Researcher: The target is a bacterial IPT/TIG domain-containing protein: MRKLAATIVIMLIASCGGSGLDPYPNDVPTHSPPLITRIDPESASPGDTVTIYGLGYSIIPAYNLVTFGSVSAVADSYDFLDPGSDGEFEILTVVIPDDVEAGINPVMVTVHRITSNDDVSIDIIP

The starting nanobody is: EVQLVESGGGVVQPGGSLRLSCVASRIPVGLYIMAWYRQTPGNQRDWLATILSDGRTYYADSVKGRFTVSRDNAKNTVYLQMNSLRPEDTALYYCRDKNNNYWGQGTLVTVSS

Folding the sequences together gives this model.
């Protein structure tokens, strides 16, 4: 394994490393999926800045990929605030990309290839 | 199929301490945002504390400095250490997986002389 791992570890990263009884599958990242709790404003236009409230974002803004429907942008800022009633502590700001389609768009945040819930939406006004 | 089971509740005098445990089955607590809540009769559940997989922790003002959330991934367990307990802390305490929206059944804490 070690000389095979030394030759291929970076290339393969041990798909066989986990056993079938491993409670953590080998390909599952070790950090939480981000959680979006709300977006403000709930309707906005391309070019506007929106605030995405939640938990589990990266403190480095550019590591937070924000997807509006099928169109993505990186966050412009990360900040930390006093909690709301359900313990949301983190916010991202992001500019809505020009090519987001009008209408209701689900909003998702992806950090380290793990994508958030998809049940918070924004109404995009042309 | 997924279960969160809280334990460690009981009767304690004001100023006392308790440690609550939340043992999970079928989900690894180390991969999800885990939180503690409490509820008194006739009221909504109040958020108390959150722990993220990267170790970040957050607390409601009412418990900050008195309560500590922690996790032992080898035991698949989340803890709430409660110190300097007050009669106002009397409640049913719940563990929650916030990512998958699973709740435990609760464990009762009573703070009374």
């Amino acid at each position: 394994m070690r000389k095979l791992a030394a030759t291929i570890v970076i290339m393969l990263i041990a798909s066989c490393g986990g056993s079938g009884l491993d409670p953590y599958p080998n390909d599952v990242p070790t950090h939480s999926p981000p959680l979006i709790t709300r977006i403000d404003p709930e309707s906005a236009s391309p070019g506007d800045t929106v605030t995405i409230y939640g938990l589990g974002y990266s403190i480095i803004p550019a590591y937070n990929l924000v997807t509006f429907g099928s169109v993505s942008a990186v966050a412009d800022s990360y900040d930390f605030l006093d909690p709301g009633s359900d313990g949301e502590f983190e916010i991202l700001t992001v500019v809505i990309p020009d090519d987001v389609e009008a209408g209701i768009n689900p909003v998702m945040v992806t950090v380290h290839r793990i994508t958030s819930n998809d049940d918070v939406s924004i109404d995009i006004i042309p | 199929e997924v279960q969160l089971v809280e334990s460690g509740g009981g009767v304690v005098q004001p100023g006392g301490s308790l440690r609550l445990s939340c043992v999970a089955s079928r989900i690894p607590v180390g991969l999800y945002i885990m939180a503690w809540y409490r509820q008194t009769p006739g009221n909504q559940r109040d958020w108390l504390a959150t722990i993220l997989s990267d170790g970040r922790t957050y607390y409601a003002d009412s418990v900050k400095g008195r309560f500590t959330v922690s996790r032992d991934n080898a035991k698949n367990t989340v803890y709430l250490q409660m110190n300097s307990l007050r009669p106002e802390d009397t409640a049913l305490y719940y563990c929650r997986d916030k990512n998958n929206n699973y709740w435990g059944q609760g464990t009762l804490v009573t703070v009374s002389s």

Modeller: All structures and binding changes here are computed predictions, not measurements.

Researcher: Numbering each chain sequentially, would P28D with I33Y hurt how this binder sticks to the target?

Modeller: Yes, it's predicted to hurt badly. In the binder's CDR1, Pro28 has no stable contact, while Ile33 rests against target Ser32 and Leu55. The variant cannot be placed reliably. Tyrosine may crowd that spot, but losing proline could also loosen the loop.

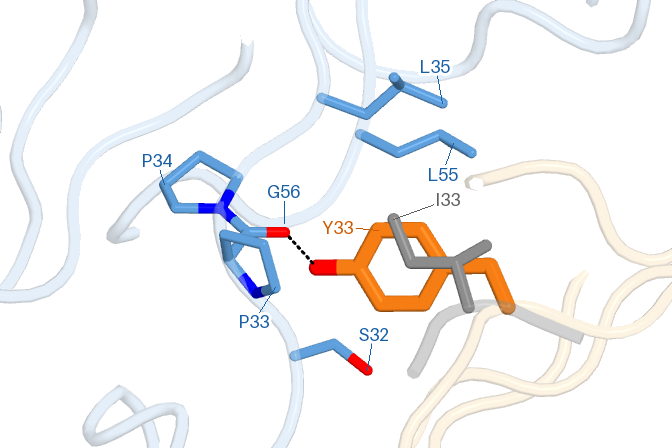
I33Y near target Ser32 and Leu55, with the old side chain gray, the new one orange and target residues blue. Only one of the repeated predictions is pictured each time, with dashes for its possible hydrogen bonds; the discussion ignores those that don't recur across predictions.

Researcher: Say whether N99F raises binding.

Modeller: It doesn't; it lowers predicted binding. Binder Asn99, in CDR3, lies against target Pro33 and hydrogen-bonds to its backbone. Phenylalanine's side chain cannot make that bond, a plausible cost, though the variant's pose is uncertain.

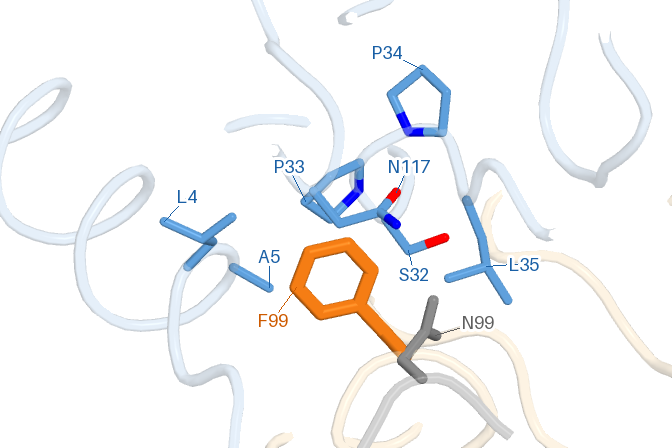
N99F near target Pro33, Pro34 and Leu35.

Researcher: What would you expect from G30I with K98F?

Modeller: Expect much weaker binding, likely. Binder Gly30, in CDR1, has no lasting contact, but Lys98, in CDR3, touches target Leu35 and hydrogen-bonds to the backbone of target Asp86. No dependable pose emerges. Losing either lysine's amine or glycine's flexibility could be responsible.

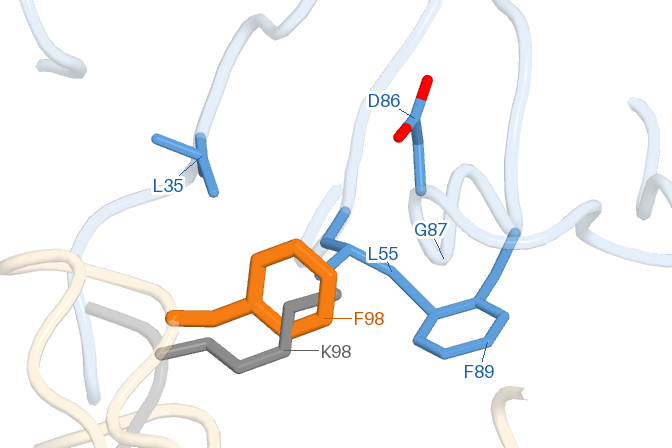
K98F near target Leu35 and Asp86.

Researcher: Is the T50S variant a weaker or stronger partner?

Modeller: Weaker, the prediction suggests. Binder Thr50, in CDR2, only grazes target Leu55, and with serine the binding arrangement is unclear. The replacement removes just a methyl group, and so faint a contact doesn't explain the loss.

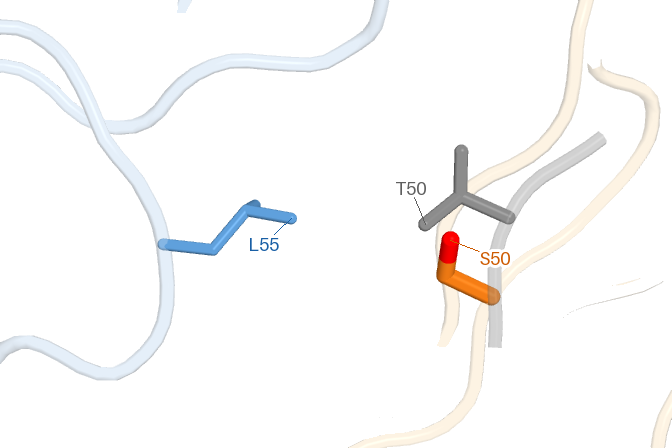
T50S near target Leu55.

Researcher: What happens to affinity when V29I and K98Y are introduced?

Modeller: Predicted affinity falls sharply, so the starting design remains the current lead. Binder Val29, in CDR1, has no regular target partner. Tyrosine removes the charge of binder Lys98 beside target Asp86, and no trustworthy pose results. Both trials with a ring at 98 fare badly, suggesting lysine suits this site, though neither isolates it.

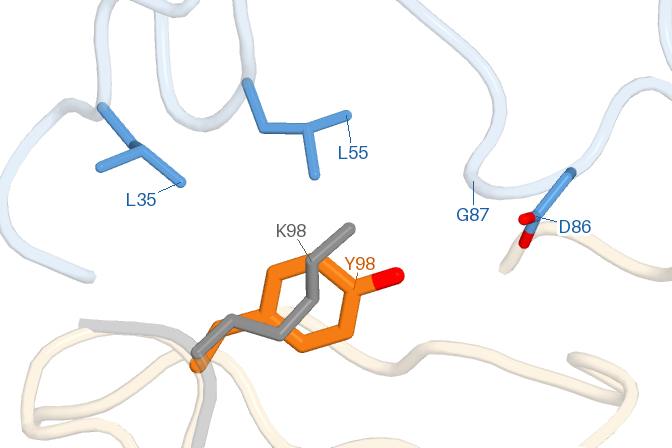
K98Y near target Leu35, Leu55 and Asp86.

Researcher: Is the variant with L31F and R96K a stronger binder?

Modeller: Yes, stronger as modelled, and it becomes the current lead. In CDR1, binder Leu31 only skims the target, whereas Phe31 nestles against target Pro29, Pro33 and Ile114, and its backbone hydrogen-bonds to target Ser32. In CDR3, binder Arg96 forms a salt bridge with target Asp86; Lys96 gives that up, and binder Lys98 takes it over. Either the added packing or the rearranged charge pair could supply the gain.

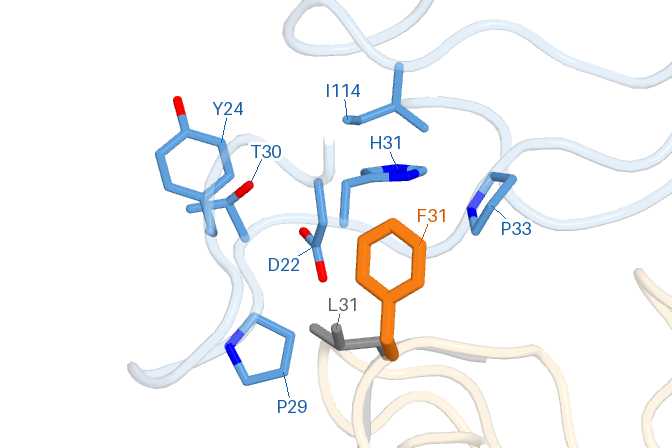
L31F near target Pro29, Pro33 and Ile114.

Researcher: Would F31L with Y58G hurt binding?

Modeller: No, it's actually predicted to help, and both carry forward. Binder Leu31 trades the phenylalanine's contacts for target Thr30. In CDR2, binder Tyr58 touches target Phe80 and Phe89 and hydrogen-bonds to Glu90, while glycine merely brushes Phe89. However, binder Thr50 and Leu52 now settle against target Phe89, with Leu52 also reaching target Leu55.

Removing the ring may let CDR2 fit this hydrophobic patch better, though neither replacement is isolated. The gain comes despite binder Ile33 and Ser53 each losing a contact with target Ser32, and binder Trp47 leaving target Phe89.

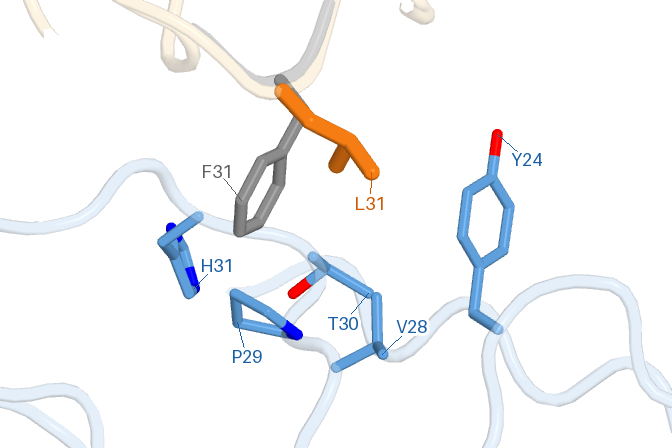
F31L near target Pro29, Thr30 and His31, with the old binder laid onto the new pose.

Researcher: Say whether L31F with S53T raises binding.

Modeller: It doesn't; computed binding drops. Binder residue 31 moves from target Thr30 to Val28 and Pro29. In CDR2, binder Thr53 keeps serine's hydrogen bond to the target's Ser32 backbone but leans on Ser32 instead of His31. Extra bulk at either position may fit this loop less well.

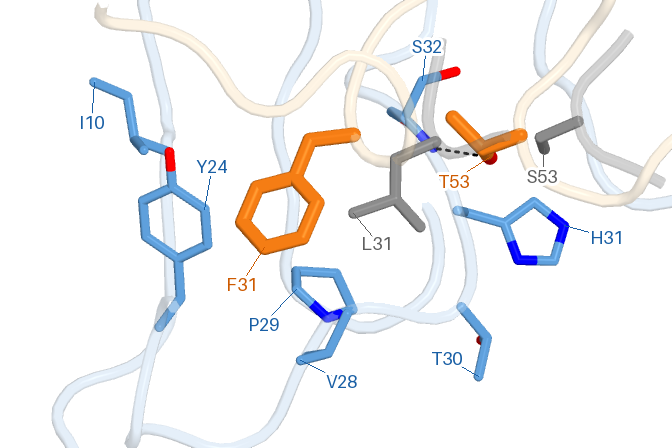
L31F and S53T near target Val28, Pro29, His31 and Ser32.

Researcher: What would you expect if Y32L were applied?

Modeller: Expect stronger binding, probably, making this the current lead. Binder Tyr32, in CDR1, lies against target Pro33, whereas leucine hardly reaches target Ser32. Meanwhile, binder Leu31 gains contact with target His31. The smaller side chain may help by letting its neighbour sit closer.

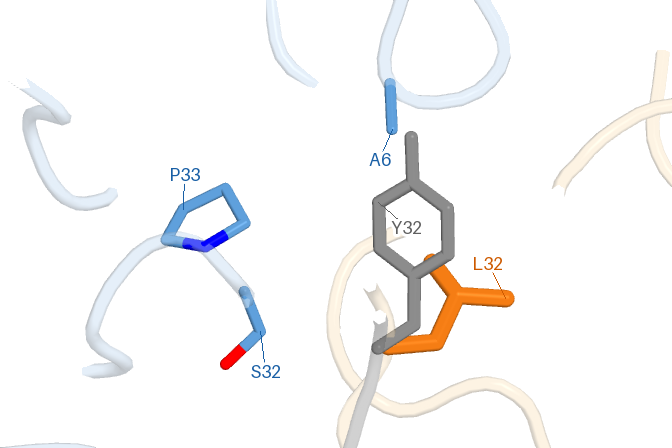
Y32L near target Ser32 and Pro33.

Researcher: Is the I33T variant a weaker or stronger partner?

Modeller: Much weaker, by the prediction. Binder Ile33 makes a hydrophobic contact with target Leu55, and the threonine variant has no reliable placement. A smaller, more polar side chain probably covers that leucine poorly. Together with the earlier tyrosine trial, this suggests both size and hydrophobicity matter.

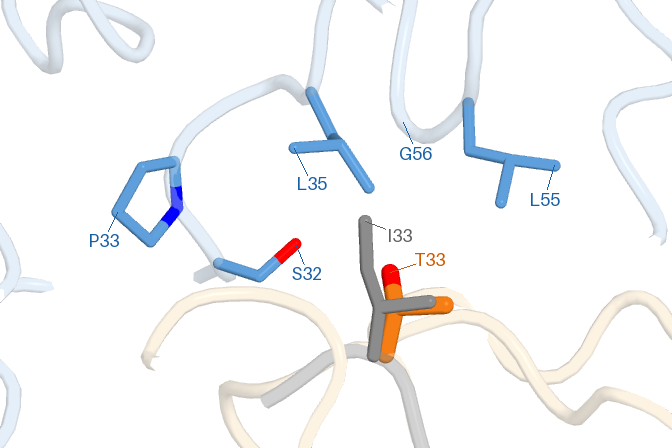
I33T near target Leu35 and Leu55, with the variant laid onto the earlier design's pose.

Researcher: What happens to affinity with L32F and N100G?

Modeller: Modelled affinity falls steeply. Binder residue 32 still just grazes target Ser32, and residue 100, in CDR3, has no stable contact either way. But binder Leu31 loses target Pro29 and His31. A ring at 32 may again hinder its neighbour, although glycine could also unsettle CDR3.

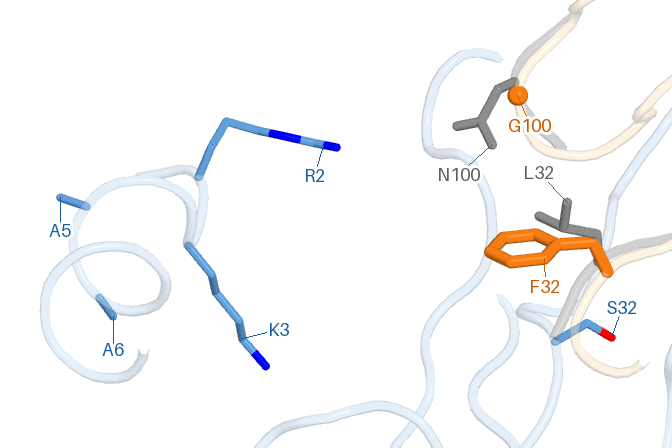
L32F and N100G with target Lys3, Ala6 and Ser32.

Researcher: Is the variant with S53Y and N100M a stronger binder?

Modeller: No, it's predicted to be far weaker. Binder Ser53 fits against target His31 and Ser32, hydrogen-bonding to the latter's backbone and side chain. Tyrosine keeps only the His31 contact, and binder Met100, like asparagine, finds no steady partner. The lost bonds are a likely cause, though methionine may contribute.

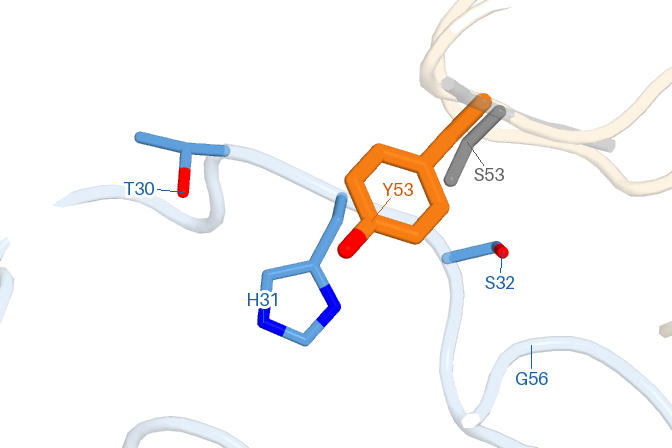
S53Y near target His31 and Ser32.

Researcher: Would L31Y hurt how the binder sticks?

Modeller: Yes, it's predicted to hurt. Binder Leu31 spans target Pro29, Thr30 and His31; tyrosine covers Val28, Pro29 and Thr30 instead. Contact with His31 may matter more in this design. Phenylalanine appears in an earlier improvement, so a ring's effect may depend on the surrounding replacements.

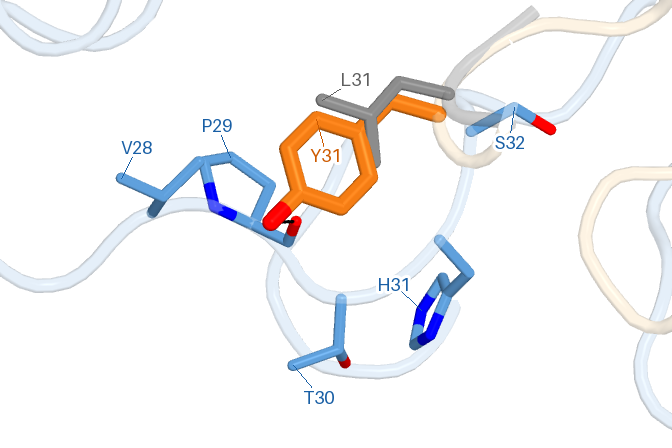
L31Y near target Val28, Pro29, Thr30 and His31.

Researcher: Say whether L31N with N100D raises binding.

Modeller: It doesn't; it greatly lowers predicted binding. Binder Asn31 only skims target Thr30 through Pro33, the pose shifts, and binder Ser53 loses a hydrogen bond to target Ser32. Binder Asp100 gains no lasting contact. Losing leucine's nonpolar packing could explain this, but the added negative charge cannot be excluded.

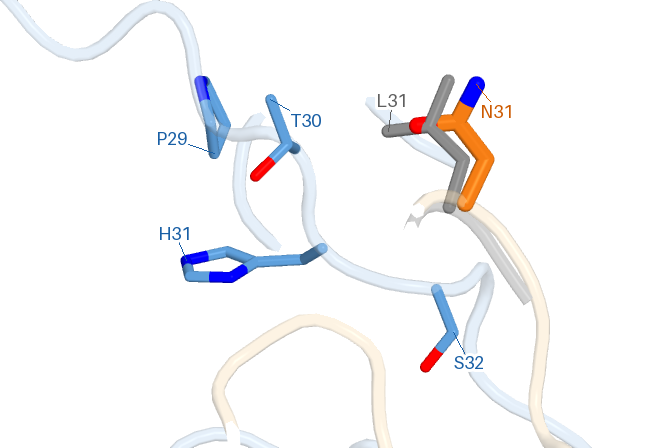
L31N near target Pro29, Thr30, His31 and Ser32.

Researcher: What would you expect from G58R?

Modeller: Expect far weaker binding, likely. Binder Gly58 scarcely meets target Phe89, and with arginine the pose is unresolved. A long, charged side chain may obstruct CDR2's approach to that hydrophobic patch, consistent with the gain in the trial that removes tyrosine here.

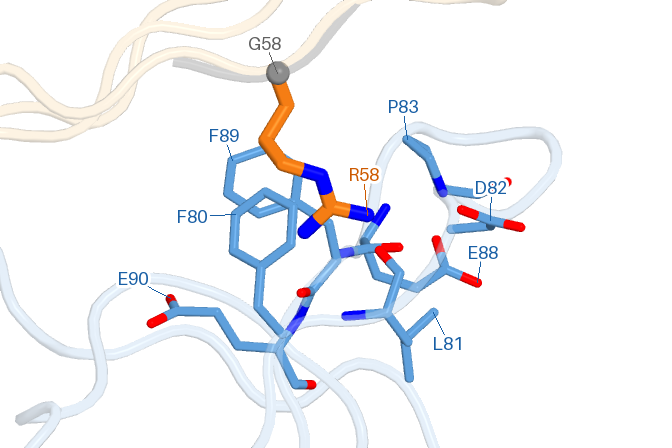
G58R near target Phe80, Phe89 and Glu90, with the variant laid onto the earlier design's pose.

Researcher: Is the variant with K98R and N100G a weaker or stronger partner?

Modeller: Weaker, it appears from the prediction. Binder Arg98 keeps lysine's salt bridge and hydrogen bond with target Asp86 and its contact with Leu35, but loses target Leu55. Binder residue 100 remains without a steady partner. Charge alone may be insufficient at 98, or glycine may loosen the loop.

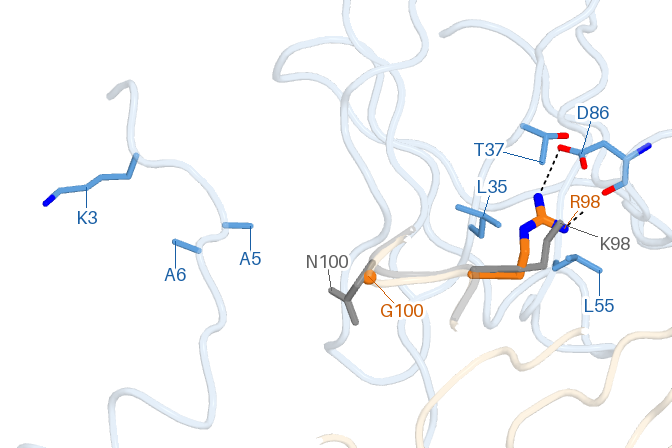
K98R and N100G with target Leu35, Leu55 and Asp86.

Researcher: What happens to affinity when Y102I is introduced?

Modeller: Predicted affinity holds about steady, and the current lead stays. Neither side chain at this binder CDR3 position consistently touches the target, which may explain the tolerance.

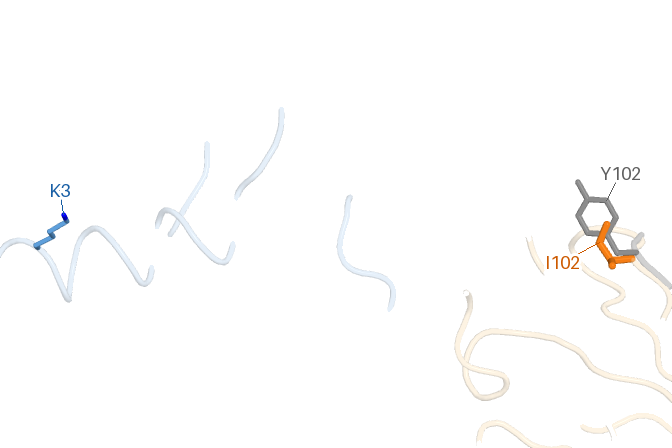
Y102I with target Lys3.

Researcher: Which design is best overall?

Modeller: The one carrying Y32L, Y58G and R96K, with a confidently modelled interface and much stronger predicted binding than the start: EVQLVESGGGVVQPGGSLRLSCVASRIPVGLLIMAWYRQTPGNQRDWLATILSDGRTGYADSVKGRFTVSRDNAKNTVYLQMNSLRPEDTALYYCKDKNNNYWGQGTLVTVSS

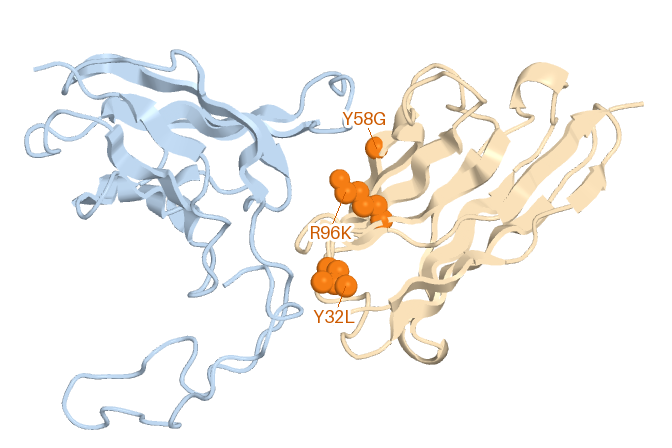
The final complex, with the target pale blue, the binder pale orange and side chains that differ from the start as orange spheres.

Researcher: What does this target want from a binder?

Modeller: Along the target's Pro29 to Pro33 loop, the predictions favor binder leucine at 31, a small hydrogen-bonding serine at 53 and asparagine at 99. Over target Leu55 and Phe89, they favor nonpolar contact from binder Ile33, Thr50 and Leu52. Binder Leu32 and Gly58 seem useful for leaving their neighbours room.

At target Asp86, they favor binder Lys98, which combines a salt bridge with packing against target Leu35 and Leu55. Binder framework residues Tyr37 and Trp47 also engage Asp86, and binder Arg56 pairs with target Glu90 and hydrogen-bonds to target Tyr57 and Tyr78, though no trial varies those binder positions.

The predictions argue against tyrosine at binder position 31, threonine at 33, serine at 50, arginine at 58, and rings at 32 or 99. Rings at 33, 53 and 98 also look unfavorable, though that evidence comes only from paired replacements.